# Side-chain changes in a nanobody directed at a BrnT family toxin

An aspartate sits on a helix of the target, a BrnT family toxin from Rhodobacterales, with hydrophobic residues on either side of it. Around it lay the site addressed by a nanobody, which was altered in steps, each made on the best design so far, called the working design. Every structure and binding effect described here was predicted by computation, and none was measured.

Target sequence: MRFSWDEAKREAVLAKHGIDFVDILPMFAGRLLVIPSHRDEPRWLAIGMVDGLEYAVVFTRRGDELRLISARRAKRNERRHYHAHEP

Starting nanobody: DVQLVESGGGLVQAGGSLGLSCAASGTISSSNAMGWYRQAPGKQREMVATSTRGGITYYADSAKGRFTISRDNAKNTVYLQMNSLKPEDTAVYYCNYRARTTVTNAKDYWGQGTQVTVSS

Backbone model:
């Protein structure tokens, strides 16, 4: 799986949330809960786990790659939703 | 501690190709990313490509379609194949090893850098 992002956005997210996009990539190797993020734009919210903690990542699709837009710790209701949909 | 041994680099004509290699040794974490950054004179160091231990990759927009990152996890070695090189690719290329304990707690290790010069 291949990823891309705007470097300035990576820096902004790191400054705001303490999360580097590089460190969140392993989330996409596990189970994801994917929800549409905007009704008017092809953006998605992925909720998944890295190192035992839940994260929320906004992304869009660009051909065969995912473009990361934002990353943060998952909120309490998002964590609950993620675990309620375990197979 | 992690030690990085880089190889490759050099002078190449525009349109040419060059391969970089970097081997990591020492205390190798189970959660790591390895990759390549570059720094041209007067510019900030920028990420070129990175790969997780599991093979998830990222490429900067300037590298897509021309550069390929790969890893040999048994040797803890990362490679960067650079094709269709342009003068704008001229920079010192640095190997990076990123050891992560949590998403918000990571440590970077850096190689000494190798010069890549692309002549027109």
């Amino acid at each position: 799986m291949r990823f891309s992002w705007d470097e300035a956005k990576r820096e902004a997210v790191l400054a705001k949330h303490g999360i580097d996009f590089v460190d969140i990539l392993p989330m996409f190797a596990g189970r994801l809960l994917v929800i549409p993020s905007h009704r008017d734009e092809p953006r998605w919210l992925a909720i998944g786990m890295v190192d035992g903690l839940e994260y929320a990542v906004v992304f869009t699709r660009r051909g065969d790659e995912l473009r990361l837009i934002s990353a943060r710790r998952a909120k309490r209701n998002e964590r609950r939703h993620y675990h309620a949909h375990e197979p | 501690d992690v030690q990085l041994v880089e190889s490759g680099g050099g002078l190449v004509q525009a349109g040419g190709s060059l391969g970089l290699s970097c081997a990591a040794s020492g205390t190798i974490s189970s959660s790591n990313a390895m990759g390549w950054y570059r720094q041209a004179p007067g510019k900030q160091r920028e990420m070129v490509a990175t790969s997780t231990r599991g093979g998830i990759t990222y490429y900067a927009d300037s590298a897509k379609g021309r550069f390929t990152i790969s890893r040999d996890n048994a040797k803890n070695t990362v490679y960067l194949q650079m094709n269709s090189l342009k003068p704008e690719d001229t920079a010192v290329y640095y190997c990076n090893y990123r050891a992560r304990t949590t998403v918000t707690n990571a440590k970077d290790y850096w190689g000494q850098g190798t010069q890549v010069t692309v002549s027109s």

Residues are numbered sequentially along each chain. At the start, the binder's CDR2 lay against the target's N-terminal strand and the nearby L25 and P26. In CDR3, R98 formed salt bridges with target D20 and D23, R100 paired with target D51, and V103 rested on a hydrophobic patch.

## T to F at position 104 and A to R at position 106

The sequence containing T to F at position 104 and A to R at position 106 was predicted to bind more tightly, and became the working design. Both original CDR3 residues had only grazed the target. F104 now packed against target G18, I19, Y55 and R73, while R106 formed a salt bridge with target D23 and a hydrogen bond to the backbone of G18. Either could have helped, and this step did not separate them.

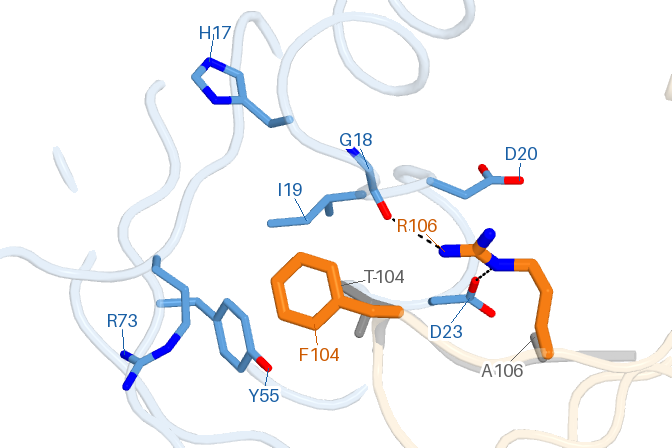
T to F at position 104 and A to R at position 106 near target G18, I19, D23 and Y55, with old side chains gray, new ones orange and target residues blue. In every panel, a dashed line is a polar contact in that particular model; only those that persist from model to model count as bonds in the text.

## F to Y at position 104

When the binder underwent F to Y at position 104, its complex was predicted to form more readily, and the change was kept. The ring still lay on target G18, I19 and Y55, but no longer on R73. A hydroxyl may suit a partly exposed ring, although no new contact explained the gain.

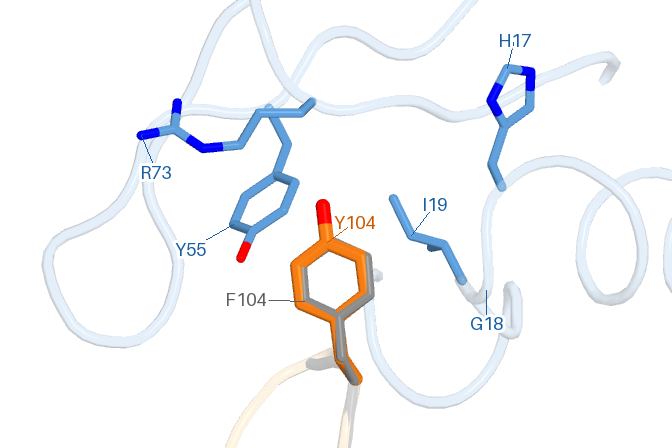
F to Y at position 104, with target G18, I19, Y55 and R73.

## T to I at position 57

With T to I at position 57 applied, predicted binding was reduced, and threonine stayed. This CDR2 residue had made backbone hydrogen bonds with target M1 and F3, whereas isoleucine only brushed the strand. Binder Y58 gained a hydrogen bond to target W5, but the binder lost T52's packing on target L25 and P26 and I56's on A29. The bulkier side chain probably disturbed the backbone pairing.

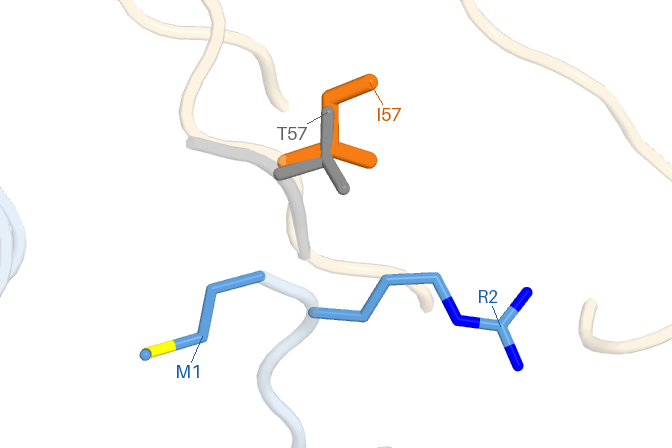
T to I at position 57, with target M1 and R2.

## R to S at position 106

The sequence containing R to S at position 106 was predicted to bind far more loosely, and was discarded. No reliable complex emerged. Serine is uncharged and presumably too short to replace arginine's bonds to target D23 and G18. Still, the starting design had managed with alanine here, so arginine was not required in every background.

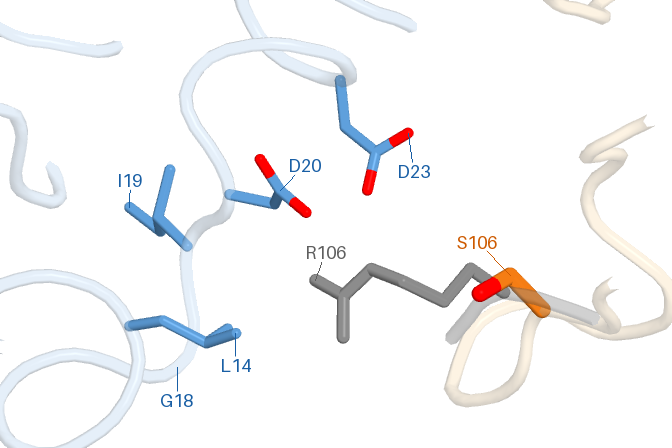
R to S at position 106, laid onto the earlier design's pose, with target G18, D20 and D23.

## V to A at position 103

Once the binder underwent V to A at position 103, its complex was expected to form far less readily, so valine remained. Valine had packed against target I19, I24, V50 and Y55, while alanine reached only Y55. Removing the branched side chain probably left this hydrophobic patch underfilled.

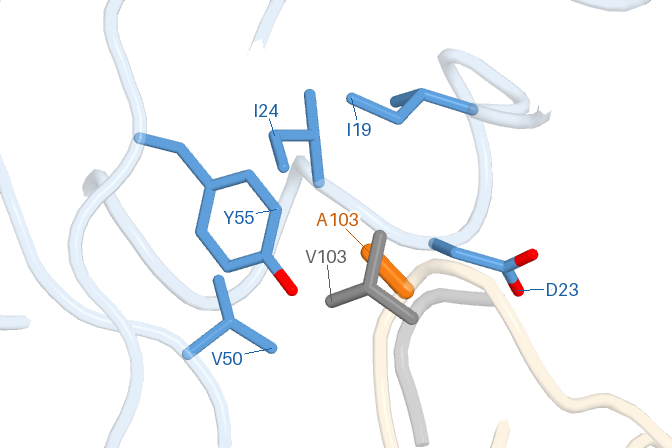
V to A at position 103, with target I19, I24, V50 and Y55.

## T to Y at position 102 and V to H at position 103

With T to Y at position 102 and V to H at position 103 applied, predicted binding fell sharply, and neither was retained. The variant could not be placed on the target with confidence. T102 had only skimmed target D51, whereas V103 had occupied the hydrophobic patch. A larger, polar histidine plausibly fitted that patch poorly, but the tyrosine may also have interfered.

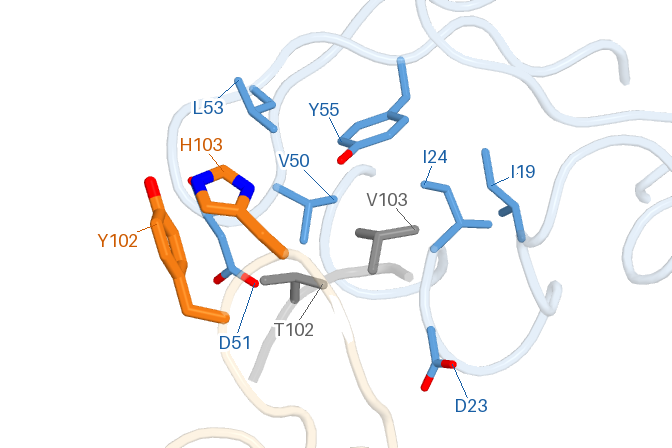
T to Y at position 102 and V to H at position 103, laid onto the earlier design's pose, with target I19, I24, V50, D51 and Y55.

## R to Y at position 100

The sequence containing R to Y at position 100 was predicted to bind much more loosely, and was set aside. Arginine had lain against target D23 and formed a salt bridge with D51. Tyrosine gave no dependable binding geometry, suggesting that bulk could not replace positive charge between these aspartates.

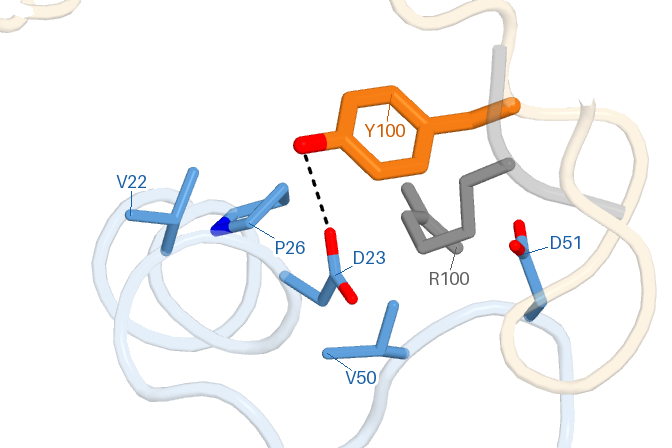
R to Y at position 100, with target D23, V50 and D51.

## Y to D at position 104

After the binder underwent Y to D at position 104, its complex was predicted to form much less readily, and tyrosine was restored. The ring had covered target G18, I19 and Y55, but aspartate scarcely reached G18. Binder R100 gained a salt bridge with target D23, while packing on target L25, A29 and E65 was lost. Aspartate probably both uncovered a nonpolar surface and brought negative charge to an already acidic region.

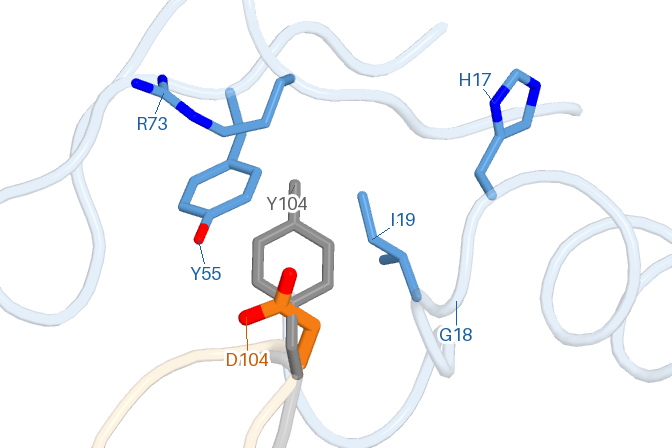
Y to D at position 104, with target G18, I19, Y55 and R73.

## S to M at position 31

With S to M at position 31 applied, predicted binding was roughly maintained, and the working design stood. This CDR1 serine had grazed target D51, and methionine found no stable contact. Elsewhere, binder R53 gained a salt bridge with target D51 and joined I56 in packing on target P26, while binder T52 lost target L25 and T57 lost its backbone bond to target F3. These shifts may have offset one another.

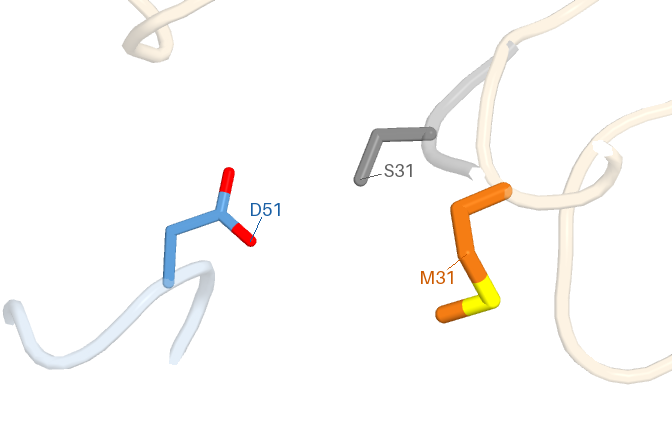
S to M at position 31, with target D51.

## Y to K at position 58

The sequence containing Y to K at position 58 was predicted to bind far more loosely, and was dropped. The CDR2 tyrosine had packed against target S4 and W5, and with lysine no credible complex was obtained. A flexible, charged chain was presumably a poor substitute for a flat ring against tryptophan.

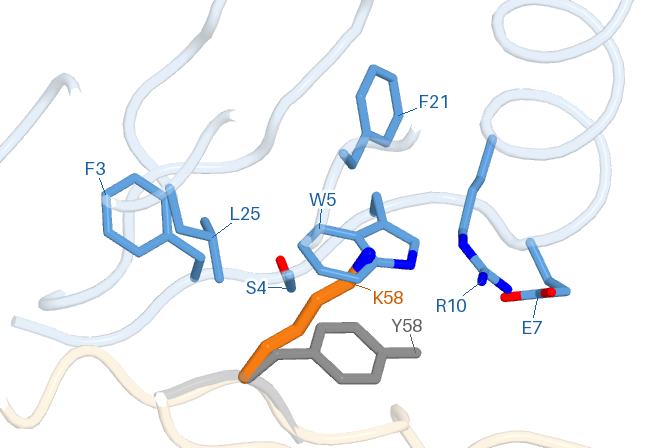
Y to K at position 58, laid onto the earlier design's pose, with target F3, S4, W5 and R10.

## R to T at position 100

When the binder underwent R to T at position 100, its complex was expected to form far less readily, and arginine stayed. As with tyrosine, the binder's placement became uncertain. That small and large neutral residues fared alike suggested a need for arginine's charge and reach toward target D51.

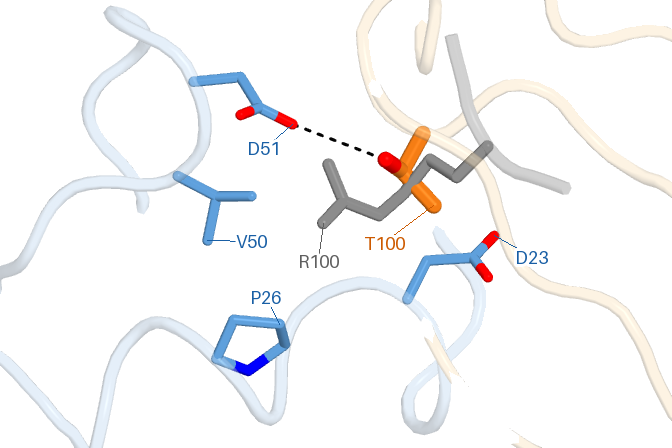
R to T at position 100, with target D23, V50 and D51.

## G to D at position 55

With G to D at position 55 applied, predicted binding was greatly enhanced, and this became the working design. The CDR2 glycine had made no lasting contact, whereas aspartate formed a backbone hydrogen bond with target M1. Binder K64 also gained a hydrogen bond to target S4. Since the bond to M1 used the main chain, aspartate may have acted by favoring a loop shape suited to strand pairing. Binder T52 lost its packing on target L25 and P26, and I56 on A29, so those contacts appeared dispensable.

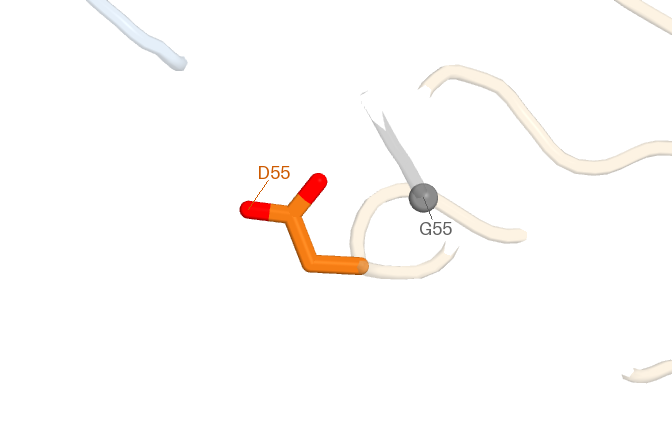
G to D at position 55, with no target residue close enough to be drawn.

## R to L at position 98 and R to A at position 106

The sequence containing R to L at position 98 and R to A at position 106 was predicted to bind much more loosely, and was not pursued. R98 had formed salt bridges with target D20 and D23, and R106 had bonded to D23 and G18. Without them no reliable complex was found, probably because the aspartates lost their partners. The share due to R98 remained unknown, since replacing R106 alone had already been very costly.

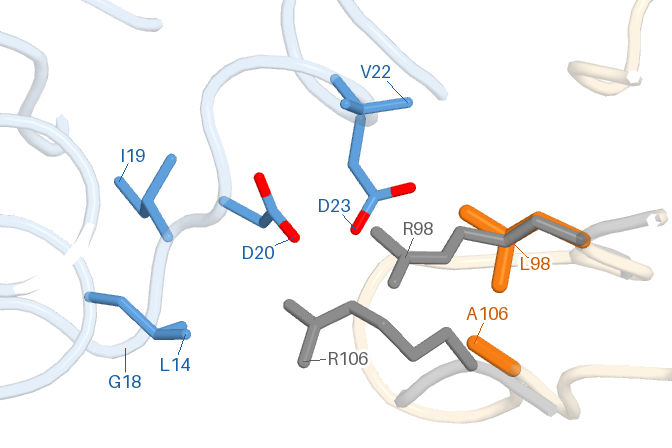
R to L at position 98 and R to A at position 106, laid onto the earlier design's pose, with target G18, D20 and D23.

## S to D at position 31 and Y to P at position 59

After the binder underwent S to D at position 31 and Y to P at position 59, its complex was predicted to form far less readily, and both were discarded. Binder residue 31 grazed target P26 before and after. In CDR2, Y59 had made a backbone hydrogen bond with target F3, which proline barely reached, and binder K64 lost its bond to target S4. Proline lacks an amide hydrogen and constrains the backbone, making it the likelier cause, though it was not tested alone.

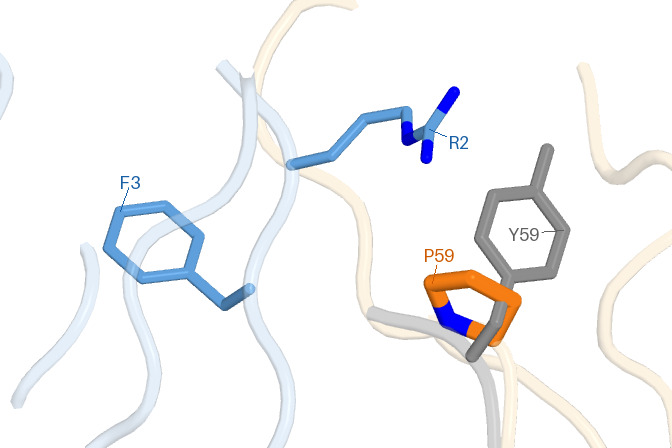
Y to P at position 59, with target R2 and F3.

## A to S at position 33

With A to S at position 33 applied, predicted binding was essentially maintained, and alanine was kept. Both small residues only brushed target V22 from CDR1, so the hydroxyl apparently had little to gain or disturb.

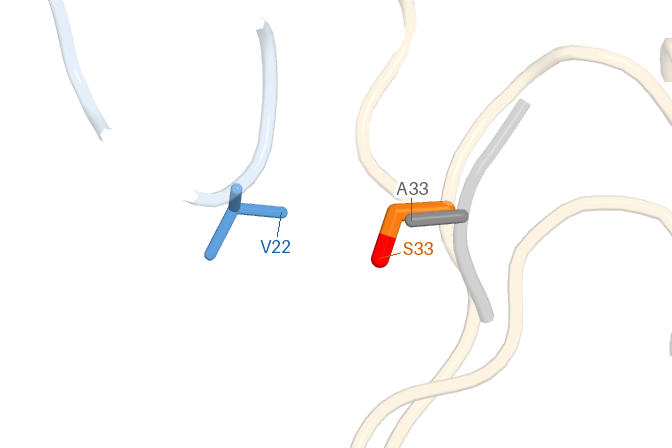
A to S at position 33, with target V22.

## T to A at position 101

The sequence containing T to A at position 101 was predicted to bind about as tightly, leaving the working design unchanged. Either side chain made only marginal contact with target D51, suggesting that this CDR3 position contributed little directly.

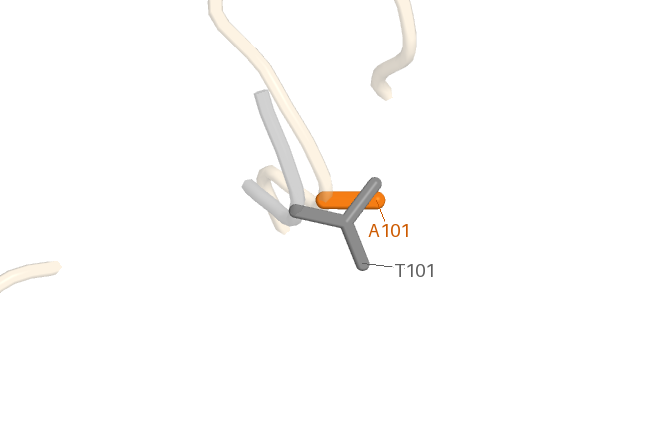
T to A at position 101, with no target residue close enough to be drawn.

## The design with D55, Y104 and R106

The best design carried G to D at position 55, T to Y at position 104 (by way of F) and A to R at position 106. It was predicted to bind far better than the start, with a confidently modelled interface.

Final nanobody: DVQLVESGGGLVQAGGSLGLSCAASGTISSSNAMGWYRQAPGKQREMVATSTRGDITYYADSAKGRFTISRDNAKNTVYLQMNSLKPEDTAVYYCNYRARTTVYNRKDYWGQGTQVTVSS

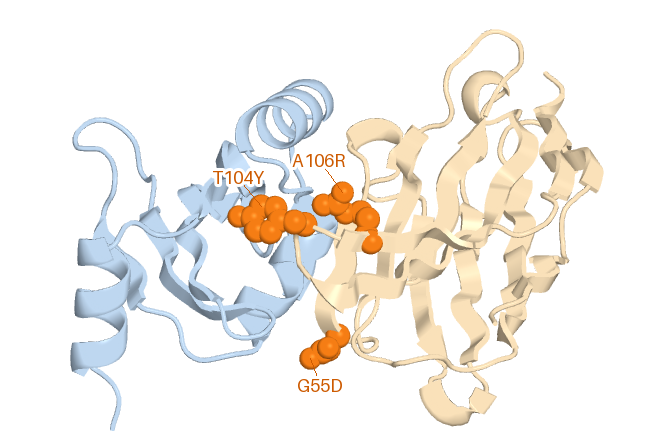
The whole final complex, with the target pale blue, the binder pale orange and side chains differing from the start as orange spheres.

The predictions favored long, positively charged CDR3 side chains facing the target's acidic residues: binder R100 at D51, R106 at D23 and, less certainly, R98 at D20 and D23. Beside them, they favored a compact hydrophobic valine at binder position 103, against target I19, I24, V50 and Y55, and an aromatic ring at position 104, with tyrosine ahead of phenylalanine.

At the target's N-terminal strand, they favored backbone pairing through binder D55, T57 and Y59, with the ring of binder Y58 against target S4 and W5. Framework salt bridges, from binder D61 to target R67 and binder K64 to target E65, were present but untested. Binder positions 31, 33 and 101 tolerated the single changes tried.

The predictions argued against neutral replacements for the binder's arginines, a smaller residue at position 103, negative charge at 104, lysine at 58, and residues likely to upset the strand pairing, namely isoleucine at 57 and probably proline at 59.